Scientist: The target is a DUF3168 domain-containing protein from a Caulobacteraceae bacterium: MLISPERHVYQKLVSTPGVARIVGFQVYPIAVPKTGASLPFIVYKRSNIMRDVALGGPLYVPMVNLQLASWALSYDAVRELADEVRLALDGHTGTLAGATIQDMRLMSETDDFLDPTVAGAQLPPAYEVRQLFQIRWNESTS

The starting design is a 72-residue minibinder: SKEELIDRYVDLLVKARKFLRESKKKGRDKEEVKEELKEIVEDFLDSFDPDEEMNEFFREVFDDLFDDIFNN

Modelled complex:
């Protein structure tokens, strides 16, 4: 597995007490697993990546948009979780899981209520807060 | 239990962060603090006897936590 901002963000979330006490280790890529998951949890996915080029070539500091979806059975619970995620990630910089994040900013939040699962998974409809983070990170650092 | 593991892990995270921040403020030797943290983490791992994948995960979390606090 290569170094990625997703692995950095995963490590940040599960090592932040305010987040971990709510979701434990239930921070999932792309979709909630079909079995073994219980509300509340977080799902993340990369919505796009933008790579800048300078006169000397690629900058190797791409901009990634990462969506985090917090899920819980009540609106108050999902807002609490989303606020803890915001406190952990908005304005965060540093190096975790070998990945250095230079800038991380919360760009938007959207509340919803819907079914968190695809066919075959057995979870009830729940509240969701989607948070879009813009991340600038070092792709080539050691 | 799963709930008990998460509770103890979160407690360890809080205590480890406090320990590391205080140790840095006091100017303690970096290698001594790192070894003390490793002993605390290993005691936690021994008490729950998790599988090797979980052992590696927990060690990585606390190694990164040490670097974050002492190298920043």
């Amino acid at each position: 597995m290569l170094i990625s901002p997703e692995r950095h963000v995963y490590q940040k979330l599960v090592s932040t007490p305010g987040v971990a006490r709510i979701v434990g280790f239930q921070v999932y890529p792309i979709a909630v697993p079909k079995t073994g998951a219980s509300l509340p949890f977080i799902v993340y996915k990369r919505s796009n990546i933008m790579r800048d080029v300078a006169l000397g070539g690629p900058l190797y500091v791409p901009m990634v948009n990462l969506q985090l979806a917090s899920w819980a059975l009540s609106y108050d619970a999902v807002r609490e979780l989303a606020d803890e995620v915001r406190l952990a990630l908005d304005g965060h910089t540093g190096t975790l899981a070998g990945a250095t994040i230079q800038d991380m900013r919360l760009m938007s939040e959207t509340d919803d209520f819907l079914d968190p699962t695809v066919a075959g998974a057995q979870l009830p409809p729940a509240y969701e807060v989607r948070q879009l983070f813009q991340i600038r990170w070092n792709e080539s650092t050691s | 239990s799963k709930e008990e593991l998460i509770d103890r892990y979160v407690d360890l995270l809080v205590k480890a962060r406090k320990f590391l921040r205080e140790s840095k403020k006091k100017g303690r030797d970096k290698e001594e603090v790192k070894e003390e943290l490793k002993e605390i983490v290993e005691d936690f791992l021994d008490s729950f006897d998790p599988d090797e994948e979980m052992n590696e995960f927990f060690r990585e979390v606390f190694d990164d936590l040490f670097d974050d606090i002492f190298n920043n």

Where do they meet?

Colleague: The binder's first helix lies against target S15, P17, A20, R21 and the loop residues G24 and F25. Its third helix also reaches F25, along with target Y10, Q11, V14, L96 and A97. All structures and binding effects here are model predictions, so experiments might show something different.

Scientist: What happens with Y9V, in the binder's first helix?

Colleague: Y9 rests against target F25 and hydrogen-bonds to the backbone of target V14. The mutant is predicted to bind far more weakly, with no reliable pose. Valine is shorter and has no hydroxyl, so this design may depend on tyrosine's reach.

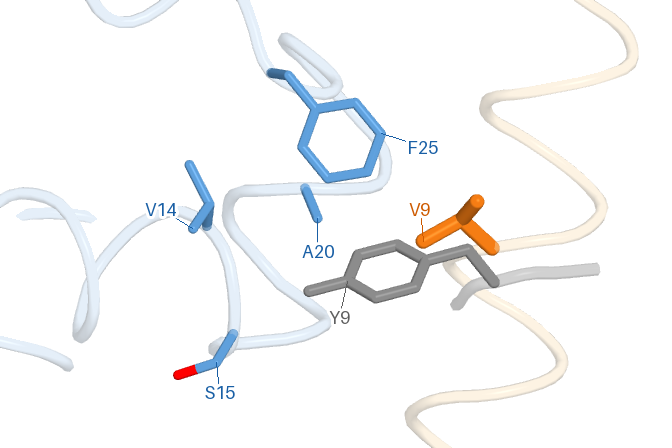
Y9V near target V14 and F25, with the old side chain gray, the new one orange and target residues blue. In every panel, a dashed line is a polar contact in that particular model; some don't hold up in repeat predictions, and the text doesn't count them.

Scientist: And Y9V together with V14Q?

Colleague: Besides Y9's contacts, this involves binder V14, which touches target P17. The modelled interaction is much weaker than the starting design's, and the placement is uncertain. Y9V alone does that too, so we learn little about the glutamine.

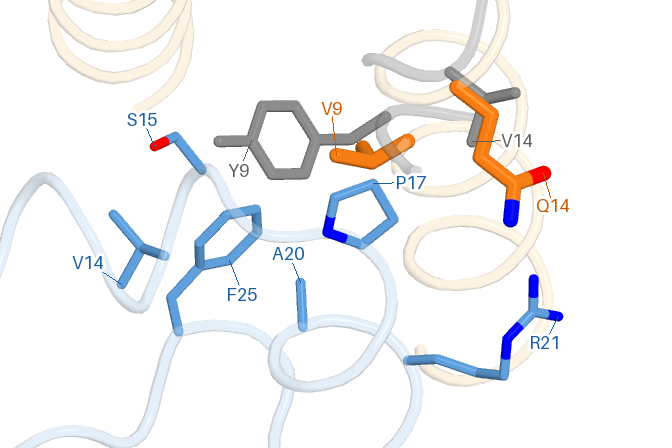
Y9V and V14Q near target V14, P17 and F25.

Scientist: What about F58Y and E60D, in the third helix?

Colleague: F58 sits against target F25, and E60 against target Q11. Predicted binding falls sharply, leaving no dependable pose. A hydroxyl may be unwelcome beside F25, or aspartate may be too short; the pair doesn't separate these possibilities.

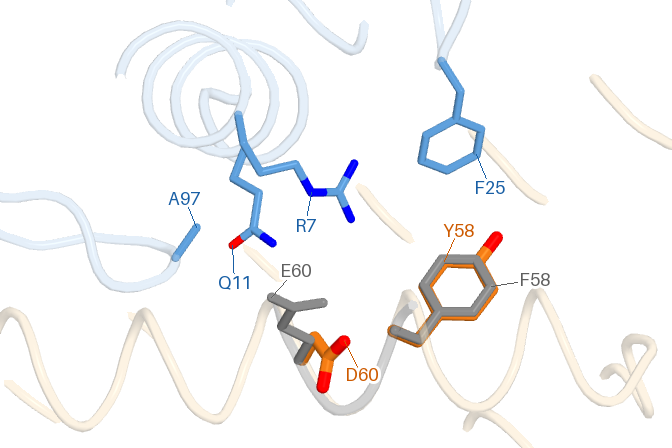
F58Y and E60D near target Q11 and F25.

Scientist: Suppose we take F58L with D64G?

Colleague: F58 again supplies the F25 contact, while D64 touches target L96 and hydrogen-bonds to target Q11 and the A97 backbone. The modelled interaction gets stronger, making this the running best. L58 still meets F25, but G64 only grazes L96, so the contacts don't explain the gain. Perhaps leucine fits more easily, or removing aspartate avoids burying a charge.

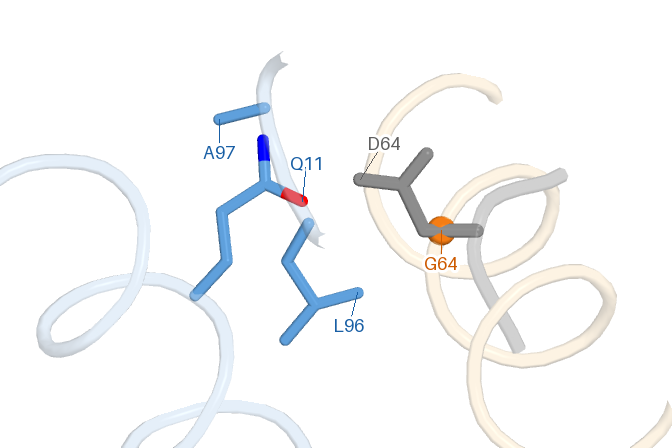
D64G near target Q11, L96 and A97.

Scientist: On that design, how do L13T and L65G fare?

Colleague: L13, in the first helix, covers target S15 and P17; L65, in the third, brushes target L96. This mutant is predicted to bind much more weakly and has no convincing placement. Both substitutions remove nonpolar surface, and glycine could loosen the helix, so either might be responsible.

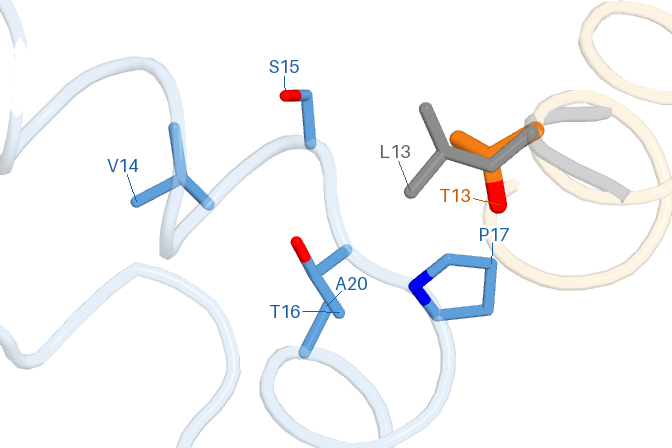
L13T near target S15 and P17, laid onto the earlier design's pose.

Scientist: What does Y9V do alongside F58L and D64G?

Colleague: Here too, Y9 touches target F25 and bonds to the target's V14 backbone. The mutant is predicted to bind more tightly and becomes the running best. V9 keeps the F25 contact without the hydrogen bond. The same substitution has opposite effects in two backgrounds, perhaps because F58L or D64G changes how the helices settle around F25.

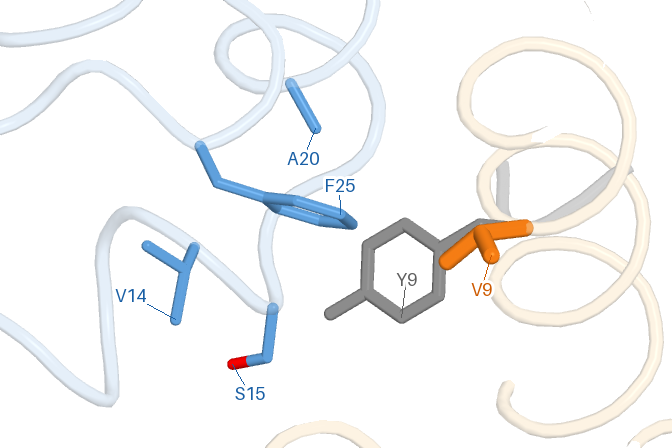
Y9V near target V14 and F25.

Scientist: How about F57Y with N72L?

Colleague: F57, in the third helix, nestles against target Y10, V14 and F25. N72, at the binder's tail, touches target G94 and hydrogen-bonds to the T95 backbone. The modelled interaction gets far weaker, and no pose is trustworthy. Tyrosine may push a polar group into a greasy patch, while leucine cannot form asparagine's side-chain hydrogen bonds. Either could matter.

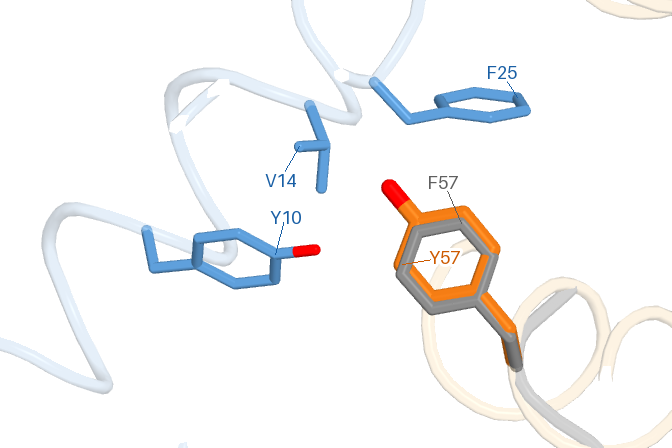
F57Y near target Y10, V14 and F25, laid onto the earlier design's pose.

Scientist: And L13F alone?

Colleague: In the running best, L13 leans on target S15. With phenylalanine, predicted binding is much weaker and the binder's position is unresolved. The rigid ring may be too bulky so close to the target's helix.

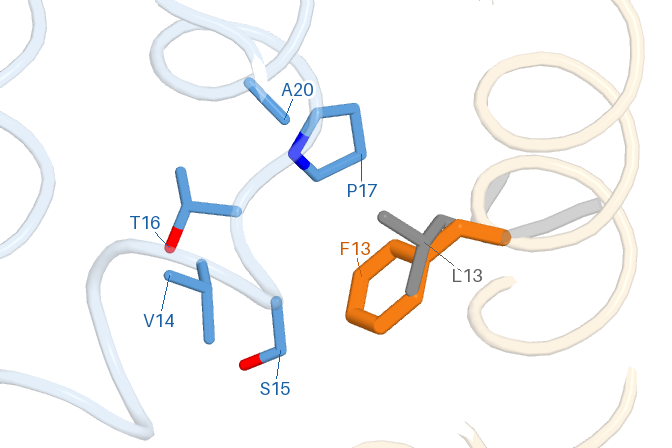
L13F near target S15 and P17, laid onto the earlier design's pose.

Scientist: What comes of pairing K2Y with E60D?

Colleague: K2, near the start of the first helix, has no consistent target contact, and E60 now forms a salt bridge with target R7. The modelled interaction is essentially unchanged, so neither is kept. Y2 hydrogen-bonds to the target's F25 backbone, and D60 trades the salt bridge for a backbone hydrogen bond with target Q11. Binder I6 also gains target F25, and binder D68 leans against target K12. Gains and losses may cancel.

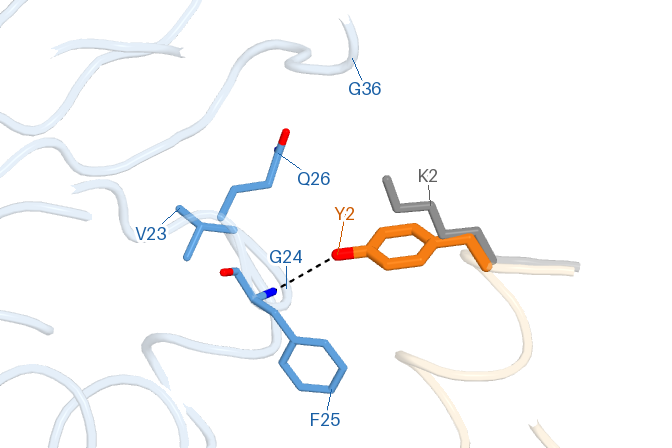
K2Y near target G24, F25 and Q26.

Scientist: What does F57I do?

Colleague: It replaces the ring spanning target Y10, V14 and F25. The mutant is predicted to bind far more weakly. I57 reaches only F25, and binder V9 loses its own F25 contact, although D68 settles against target K12. Hydrophobicity alone seems insufficient without the ring's breadth.

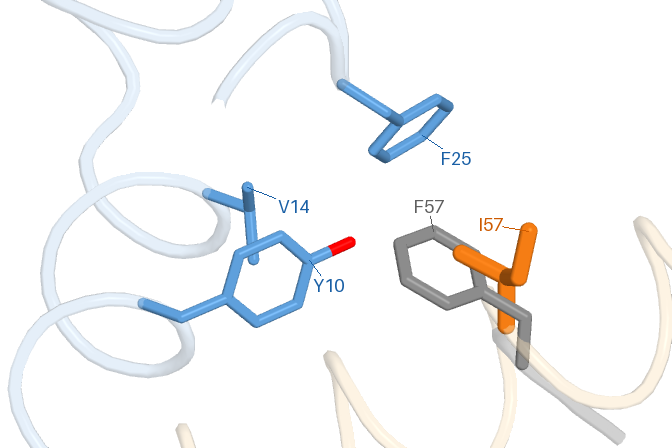
F57I near target Y10, V14 and F25.

Scientist: Back in the first helix, what about I6D?

Colleague: I6 lies against target G24. The modelled interaction weakens greatly, with no credible pose. Glycine leaves mostly backbone to press against, and a carboxylate there would probably shed water without finding a charged partner.

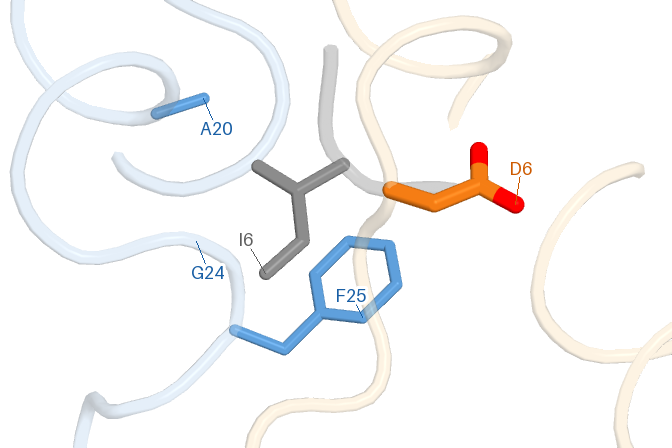
I6D near target A20, G24 and F25.

Scientist: And I6F?

Colleague: That replaces the same G24 contact. Predicted binding is again far weaker, and the pose is uncertain. Phenylalanine is nonpolar but larger, so together these mutants suggest that the spot selects for shape as well as hydrophobicity.

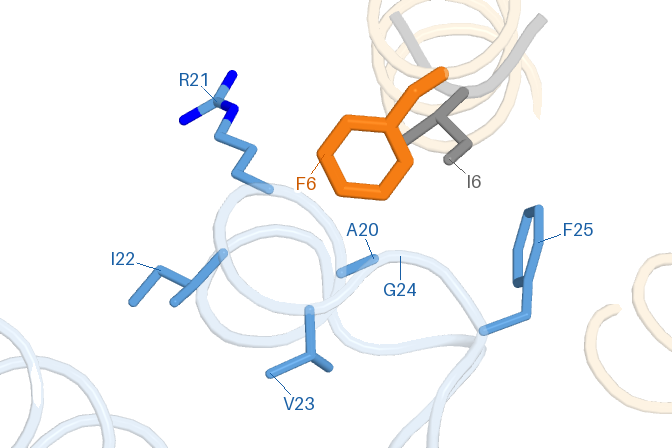
I6F near target A20, G24 and F25.

Scientist: What happens with R17A?

Colleague: R17, in the first helix, touches target P17 and sits near the like charge of target K12. The mutant is predicted to bind about as tightly, and the running best stands. A17 only skims P17, and other contacts shuffle: binder L13 gains target P17, for example, while binder V14 loses it. Relief from repulsion may offset the lost contact.

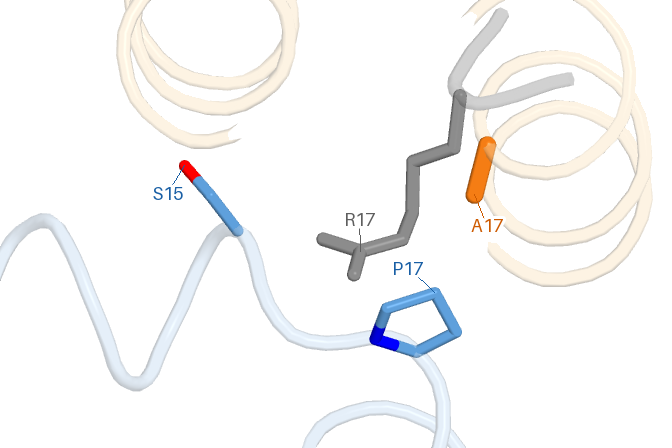
R17A near target S15 and P17.

Scientist: How does F57L compare with the running best?

Colleague: The starting point is again phenylalanine against target Y10, V14 and F25. The modelled interaction gets weaker, though less drastically than with isoleucine. L57 retains only F25, which binder I6 now touches too. Leucine may suit the helix better than isoleucine, but neither bridges the patch.

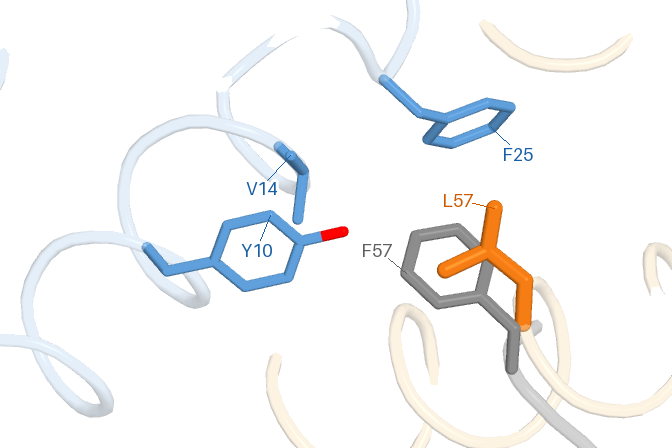
F57L near target Y10, V14 and F25.

Scientist: What about D67E and D68E, late in the third helix?

Colleague: D67 lightly touches target T95 and L96, and D68 forms a salt bridge with target K12. Tighter binding is predicted, so both join the running best. E67 rests on T95, while E68 keeps the salt bridge and lies along K12 and L96. Binder R17 also gains a hydrogen bond to the target's S15 backbone. Glutamate's extra carbon probably adds reach while preserving charge, though neither substitution can be credited alone.

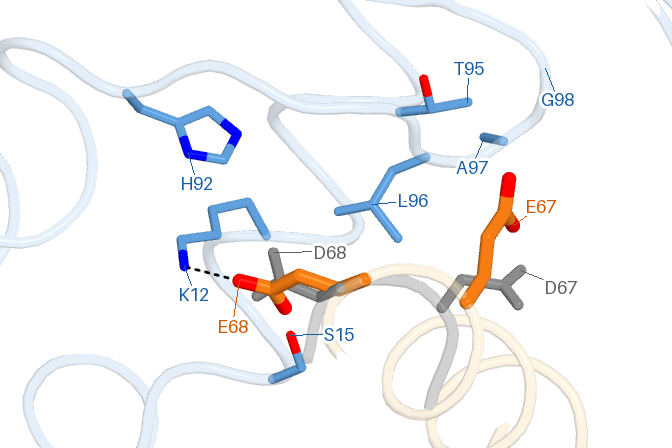
D67E and D68E near target K12, T95 and L96.

Scientist: And L65V?

Colleague: L65 now makes only glancing contact with target Q11. The modelled interaction gets stronger, and the valine is kept. V65 brushes target Q11 and S15, while binder E67 loses its hold on target T95. These small shifts don't explain the improvement, though a compact side chain might let the helix seat better.

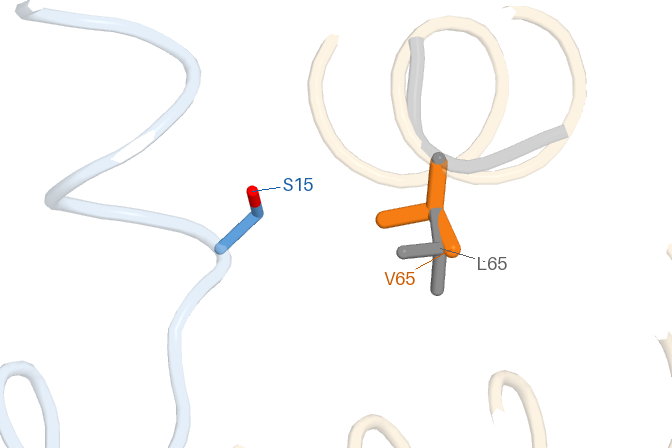
L65V near target S15.

Scientist: Which design is best overall?

Colleague: The one carrying Y9V, F58L, D64G, L65V, D67E and D68E. It has a confidently modelled interface and is predicted to bind far more tightly than the starting design: SKEELIDRVVDLLVKARKFLRESKKKGRDKEEVKEELKEIVEDFLDSFDPDEEMNEFLREVFDGVFEEIFNN

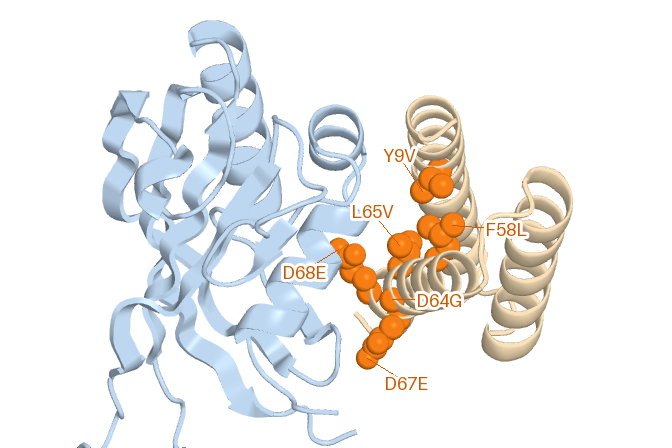
The final complex, with the target pale blue, the binder pale orange and side chains that differ from the start as orange spheres.

Scientist: So what does this target want from a binder?

Colleague: The predictions favor a closely fitted nonpolar cluster around target F25, built from binder V9, M54, F57 and L58, with F57's ring also spanning target Y10 and V14. Valine at binder position 9 helps only once F58L and D64G are present. Along the first helix, they favor medium-sized aliphatic side chains: I6 against target G24, and L13 against target S15.

Toward the tail, the favored design has a small G64, a compact V65 and the paired glutamates, with E68 bridging to target K12 and N72 bonding to the target's T95 backbone. Binder R17 appears replaceable. The predictions argue against aspartate at binder position 6, phenylalanine at 6 or 13, and trading the ring at 57 for leucine or isoleucine.